Q: The target is a DUF1893 domain-containing protein from a Spirochaetales bacterium: MNRTTLPSWLIQRSLPKGISLQVLDNDQHILFESTGKWLHPLLELERYVITHPLDTKTLFLHDRVTGRAAAALTVLLGFSCVKSKVLSKSAELLFTRYSVAYAFDEMVDRIDCMTEQLIDDSMTLETIRRMIENRITTKC

The starting binder is a nanobody, numbered sequentially along its chain: EVQLVESGGGLVQAGESLRLSCAASGSVSNIYLMGWYRQPPGKQREGVAAIVLDGELHYAESVKGRFAISKANAKNTVYLQMNSLRPEDTAVYYCKVMLPGQQYWGQGTQVTVSS

This is the structural model for those sequences.
């Protein structure tokens, strides 16, 4: 199977009302979900993967809003297939750089929040993760 | 590629201690996570403890206060100090290292705790 393409069911998928992030397998079973905002769903997922190993490379991530910080966490967690309702241009560049297959409903130049203003294109994934750790209260 | 060398497993009595070590070698300049997982007999592999980057520590609730994870930065080596061992801690213990987009597992070391 070509890992650089997304299945049609994901490209066309909408998140259920009130859900901000879901992880799915090839059979579309939901393995994880969150109602949190901004980076909280991905941080919850990071904690979950630490205690419940998931083979994230074979799974699909469906996120509501993906800025560059969220994209960095997504790559670090090992996802290679992602759908976003809203995707920023800087997140798209990062997904392209790391060969993550992605789809979106809407593209924006930048997510309007303070943390995204501090992240530039030269920062490594590790630097972004440390910045997120240092800003554990997520002011968007 | 990354190679993992695990050591320190064995057979011990309940209440005793063991220390596991795992040395990572190869292309390891951007390690995101180092951790320990275990697979008890007949059960799925589960997380025990992990270090995210250089300092964020995570523990399974069942081992908090008894196990301690630590890292020797100069050697890319992660340790698991296991104190007050219980028969329920009997499992194959696996070292795991994550880099962006990549996961590596050790071959596992058996820990058996007899009552």
């Amino acid at each position: 199977m070509n890992r650089t393409t997304l299945p049609s069911w994901l490209i066309q998928r909408s998140l259920p009302k009130g859900i901000s992030l879901q992880v799915l397998d090839n059979d579309q079973h939901i393995l994880f979900e969150s109602t949190g905002k901004w980076l909280h769903p991905l941080l919850e997922l990071e904690r979950y993967v630490i205690t419940h190993p998931l083979d994230t490379k074979t799974l699909f991530l469906h996120d509501r809003v993906t800025g560059r910080a969220a994209a960095a966490l997504t790559v670090l967690l090992g996802f290679s297939c992602v759908k976003s309702k809203v995707l920023s241009k800087s997140a798209e560049l990062l997904f392209t750089r790391y060969s993550v297959a992605y789809a979106f409903d809407e593209m924006v130049d930048r997510i309007d929040c303070m943390t995204e203003q501090l992240i530039d294109d030269s920062m490594t994934l590790e630097t972004i993760r440390r910045m997120i750790e240092n800003r554990i209260t997520t002011k968007c | 590629e990354v190679q993992l060398v695990e050591s320190g497993g064995g057979l011990v009595q309940a209440g005793e201690s063991l220390r596991l070590s795992c040395a990572a070698s190869g292309s390891v300049s951007n390690i995101y996570l180092m951790g320990w997982y275990r697979q008890p007999p007949g059960k799925q592999r589960e997380g025990v403890a992990a270090i995210v980057l250089d300092g964020e520590l995570h523990y399974a609730e069942s081992v908090k206060g008894r196990f301690a994870i630590s890292k020797a930065n100069a050697k890319n080596t992660v340790y698991l100090q296991m104190n007050s061992l219980r028969p329920e801690d009997t499992a194959v213990y696996y070292c795991k290292v994550m880099l962006p987009g990549q996961q590596y597992w050790g071959q596992g070391t058996q820990v058996t705790v007899s009552s």

A: Every structure and outcome here is computed rather than measured, and real binding may differ.

Q: If G55E and L99V go into the binder, is the complex more or less stable?

A: More stable, by prediction. In the binder's CDR2, G55 has no steady contact, whereas E55 forms a salt bridge with target R130, replacing one from binder D54. Binder L53 also gains a backbone hydrogen bond to R130. In CDR3, V99 gives up leucine's faint touch on target L76, and neighboring P100 leaves L76 too. Better engagement of the arginine is a plausible cause, though the mutations come together. Both enter the working design.

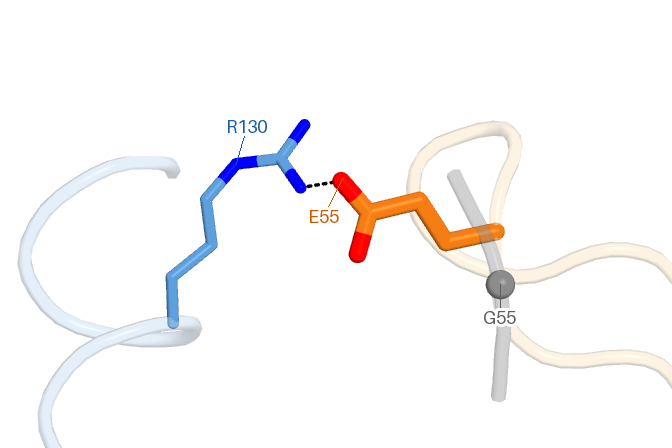
G55E beside target R130, with the old side chain in gray, the new in orange and target residues in blue. Dashes in these pictures mark polar contacts in a single prediction; only those that persist from model to model count as bonds in the text.

Q: How do Y32W and L53K affect binding strength?

A: Predicted strength falls sharply. In CDR1, Y32 hydrogen-bonds to target E46 and packs against E46 and L76; tryptophan adds target L77 but loses the hydrogen bond. L53 lies against target E126, R129 and R130. Lysine trades that for a salt bridge to target E133, bringing its positive charge near R129, and the salt bridges from binder E55 and E56 disappear. Either mutation could be responsible, and neither is kept.

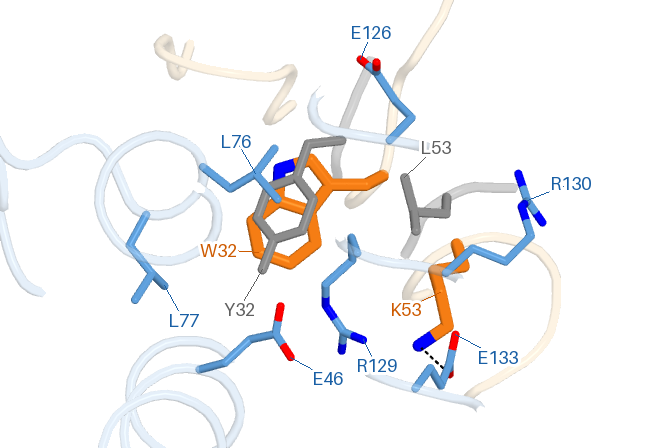
Y32W and L53K with target E46, L76, L77, E126, R129, R130 and E133.

Q: Could N30I and H58Q boost binding?

A: No, they are expected to reduce it. Position 30 in CDR1 still rests on target E126, and position 58 in CDR2 on target I50. Binder Y32 gains contact with target L77, while framework R45 loses target P53. These small shifts leave the decline largely unexplained, and the working design stands.

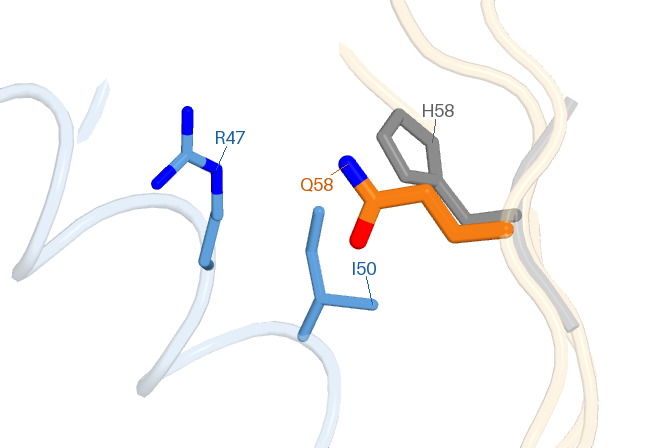
H58Q near target R47 and I50.

Q: Would L53A alone make the complex more or less stable?

A: Less stable in the model. Alanine scarcely reaches target R129 and R130, and loses both the packing on E126 and the backbone hydrogen bond. Binder V52 settles against target I50, evidently without compensating. Charged side chains have hydrocarbon stems, and leucine probably earns its place by covering them. L53 stays.

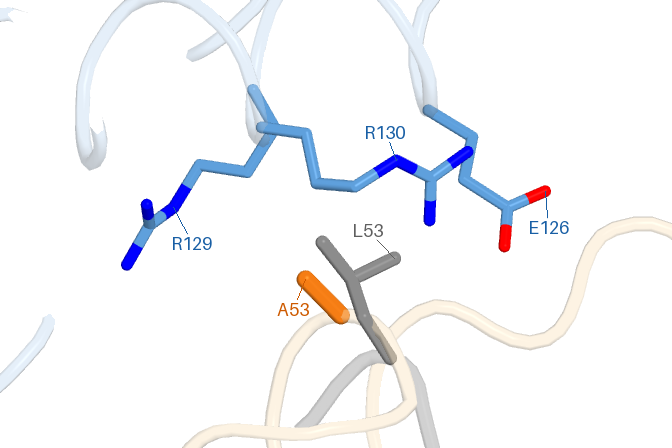
L53A facing target E126, R129 and R130.

Q: What is the impact of N30I with Y32R?

A: A large predicted loss, with no reliable binding pose from which to read new contacts. Arginine might seem a natural partner for target E46, but it removes the ring that sits against E46 and L76. N30I also appears in a milder setback, which casts suspicion on Y32R without isolating it. Both are dropped.

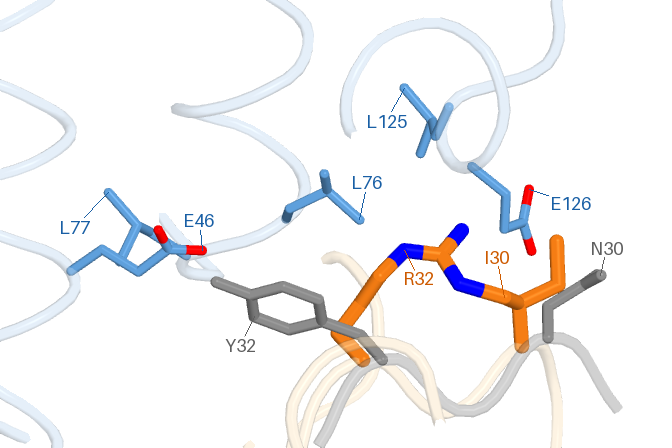
Y32R and N30I with target E46, L76, L77, L125 and E126.

Q: Could N30T and G101N improve binding?

A: No, predicted binding stays level. Threonine rests on target E126 as asparagine does. In CDR3, G101 has a backbone-to-backbone hydrogen bond with target V75; N101 bonds instead to the backbone of target Y98, and binder Q103 loses its bond to target T56. The exchanges may simply cancel, and the working design is unchanged.

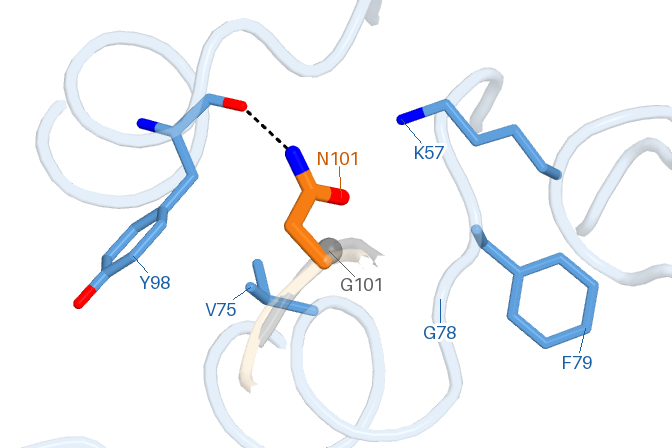
G101N near target K57, V75 and Y98.

Q: And is the complex more or less stable with N30R and G101N?

A: About equally stable, as computed. R30 adds a salt bridge to target E126. N101 now keeps the V75 bond and also hydrogen-bonds with target K57 and Y98, although binder Q103 again loses T56. Extra polar contacts need not help, perhaps because these groups are already well satisfied by water. Neither mutation is adopted.

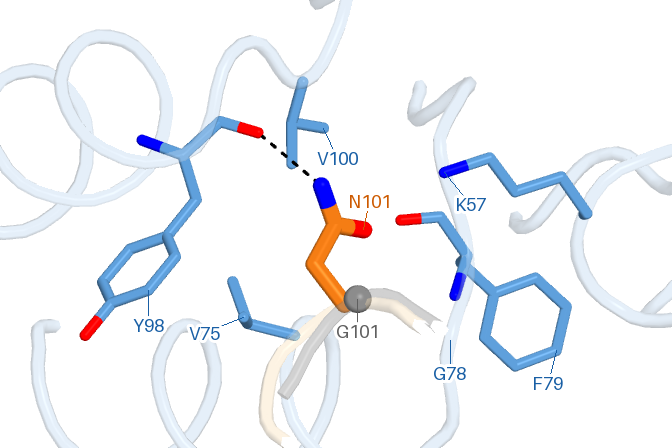
G101N among target K57, V75, Y98 and V100.

Q: What do H58Y and Q102W do to binding strength?

A: It is essentially unaffected in the prediction. Tyrosine packs on target I50 just as histidine does. In CDR3, tryptophan lies against target K57, which glutamine only grazes, and binder G101 gains a backbone hydrogen bond to K57. The added bulk brings no apparent net benefit, so both are left out.

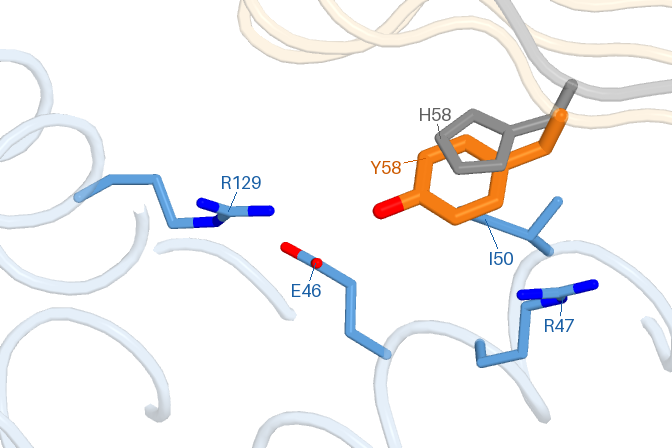
H58Y with target E46, R47, I50 and R129.

Q: Could Y32F and L53Y strengthen binding?

A: No, they are predicted to weaken it greatly, and the model cannot place the binder with confidence. Phenylalanine lacks the hydroxyl that tyrosine offers target E46, while a rigid ring at 53 may fit poorly against target E126, R129 and R130. Without a pose these remain guesses. The working design stands.

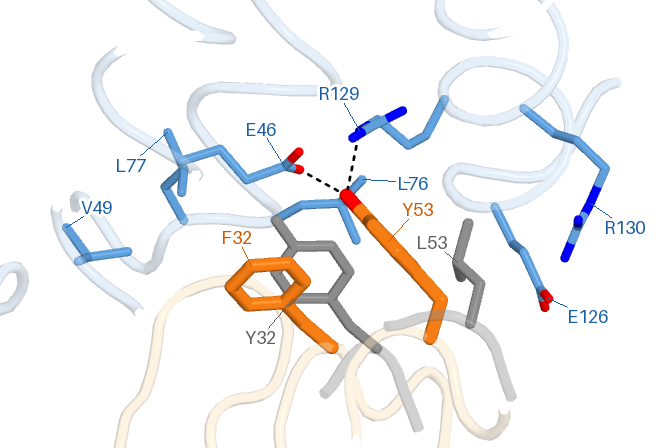
Y32F and L53Y with target E46, L76, E126, R129 and R130.

Q: With V52I and E55D, is the complex more or less stable?

A: More stable, the model predicts. In CDR2, V52 only brushes target I50 and R129, whereas isoleucine, one carbon larger, packs against target E46 and I50. Aspartate keeps the salt bridge to target R130 on a shorter, less flexible side chain. Fuller packing and a tidier bridge could each contribute. Both join the working design.

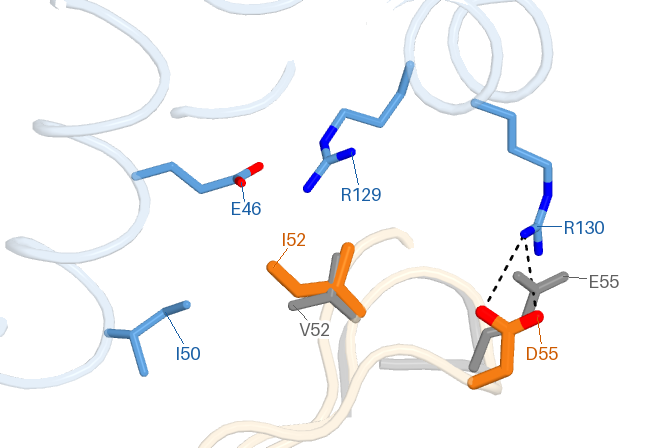
V52I and E55D with target E46, I50, R129 and R130.

Q: How does binding strength respond to Y32R and D55S?

A: It drops steeply in the prediction, leaving no trustworthy pose. Uncharged serine cannot form the salt bridge to target R130, and arginine again displaces the tyrosine serving target E46 and L76. Y32R also does badly without D55S, so this says little about serine itself. Neither is kept.

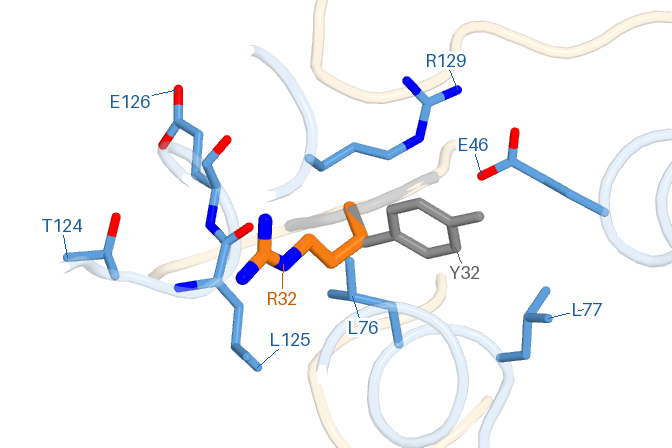
Y32R, laid onto the earlier design's pose, near target E46, L76 and L77.

Q: Might Y32F and I52L boost binding?

A: No, a large reduction is expected. F32 packs on target E46, L76 and L77 but cannot hydrogen-bond to E46. L52 touches the same residues as isoleucine. Elsewhere, binder L53 and D55 let go of target R130, binder D54 takes over the salt bridge, and binder Q103 picks up target D55. Losing the hydroxyl or changing the branching at 52 may unsettle CDR2. Both are discarded.

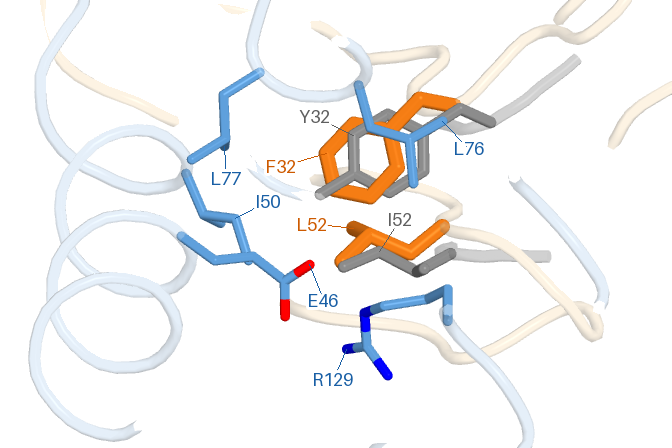
Y32F and I52L with target E46, I50, L76 and L77.

Q: Would L53M and D55E leave the complex more or less stable?

A: Less stable, by prediction. Methionine keeps leucine's contacts with target E126, R129 and R130, and glutamate still bridges to R130, so the contacts do not explain it. Both replacements are longer and more flexible, which might make them costlier to hold in place. L53 and D55 remain.

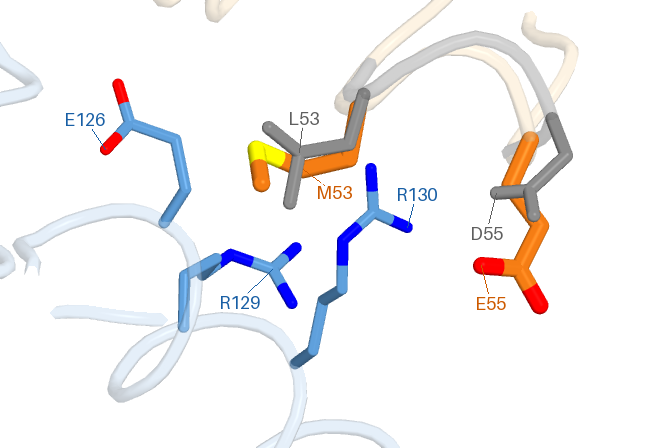
L53M and D55E against target E126, R129 and R130.

Q: What effect do Q102E and Q103T have on binding strength?

A: No appreciable one is predicted. Despite its opposite charge, E102 skims target K57 no more closely than glutamine. T103 loses glutamine's hydrogen bond to the backbone of target L54. This stretch of CDR3 seems tolerant, and the working design carries on as it is.

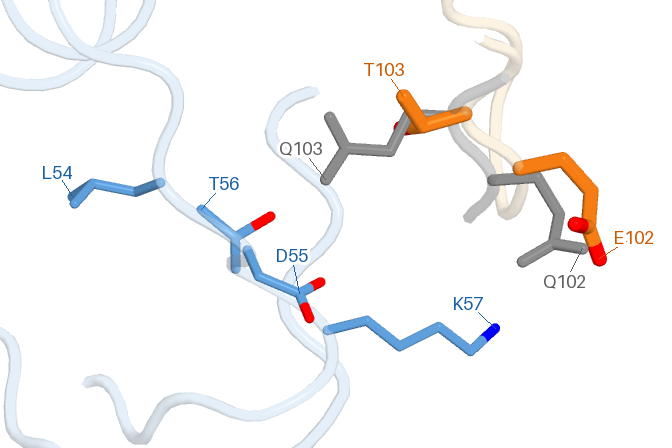
Q102E and Q103T near target L54, D55, T56 and K57.

Q: Could G101M boost binding?

A: Yes, it is predicted to. In the current working design, G101 makes only glancing contact with target K57 and V75. Methionine restores the backbone hydrogen bond with V75 and packs against target V75, S80, Y98 and V100. This mutation comes alone, so the credit is its own. It probably fills a largely hydrophobic patch that glycine leaves bare and polar asparagine suits less well. M101 is carried forward.

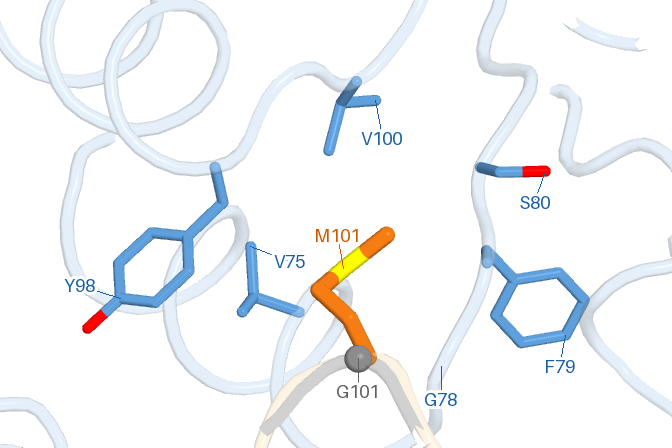
G101M among target V75, S80, Y98 and V100.

Q: If L53R and V99T go in, is the complex more or less stable?

A: Much less stable in the model. Like lysine, R53 reaches target E133 for a salt bridge, but it puts positive charge beside target R129 and R130. Binder E56 loses its bridge to R129, and binder I52 leaves target E46. T99 gives up only a faint touch on target L76, so position 53 is the likelier culprit. Neither is retained.

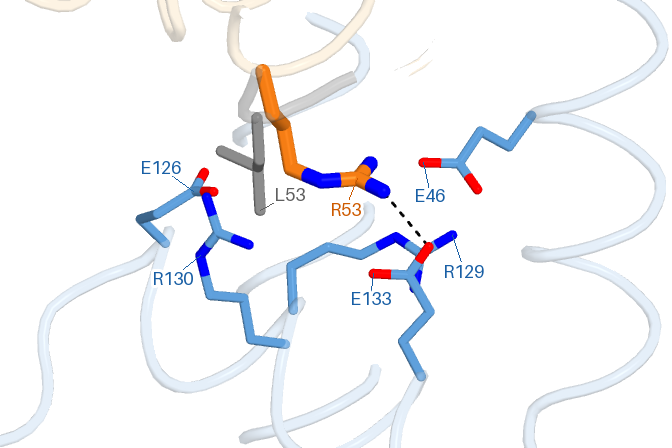
L53R with target E126, R129, R130 and E133.

Q: What is the impact of Y32L on binding strength?

A: A large predicted decrease. Leucine still meets target L76 but loses both the packing and the hydrogen bond with target E46. Binder E56 no longer sits near the like-charged E46, yet that brings no rescue. As a lone mutation, this shows that tyrosine matters here, probably through both ring and hydroxyl. Y32 stays.

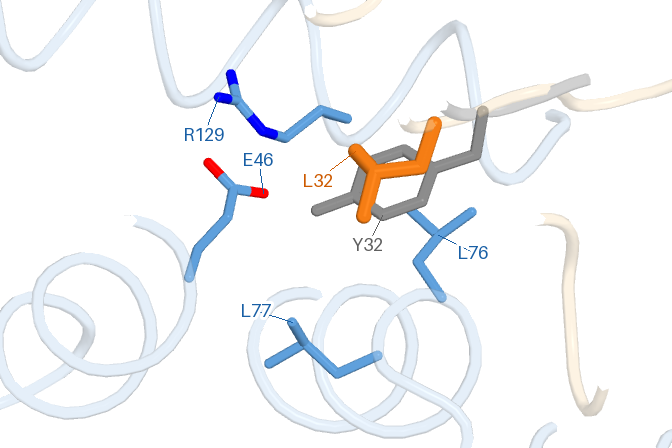
Y32L near target E46, L76, L77 and R129.

Q: Which design comes out best overall?

A: The one carrying V52I, G55D, L99V and G101M. It has a confidently modelled interface and is predicted to bind far better than the start: EVQLVESGGGLVQAGESLRLSCAASGSVSNIYLMGWYRQPPGKQREGVAAIILDDELHYAESVKGRFAISKANAKNTVYLQMNSLRPEDTAVYYCKVMVPMQQYWGQGTQVTVSS

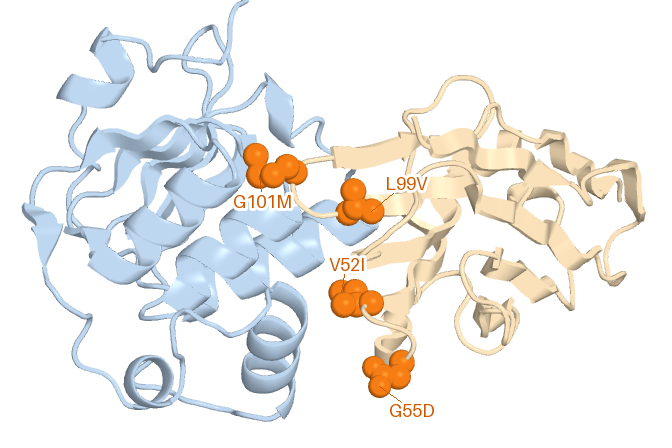
The final complex, with the target pale blue, the binder pale orange and side chains that differ from the start as orange spheres.

Q: What does this target want from a binder?

A: The predictions favor tyrosine at binder position 32, against target E46 and L76, and leucine at 53, across target E126, R129 and R130. They favor acids facing those arginines, with D55 paired to R130 and E56 to R129, although E56 is never varied. Isoleucine suits 52, beside target E46, and methionine at 101 covers the patch around target V75, Y98 and V100.

Other contacts go untested: framework Y37, R45, G47 and W105 meet the target between V49 and P53, and CDR3's M98 and P100 meet target L77 and L125, respectively. Added polar contacts or bulk at binder positions 30, 58 and 102 bring no evident gain.

The predictions argue against replacing Y32, since every design that does so fares far worse, and against shrinking L53. Designs with a positive charge, a ring or methionine at 53 also lose ground, though always alongside another mutation.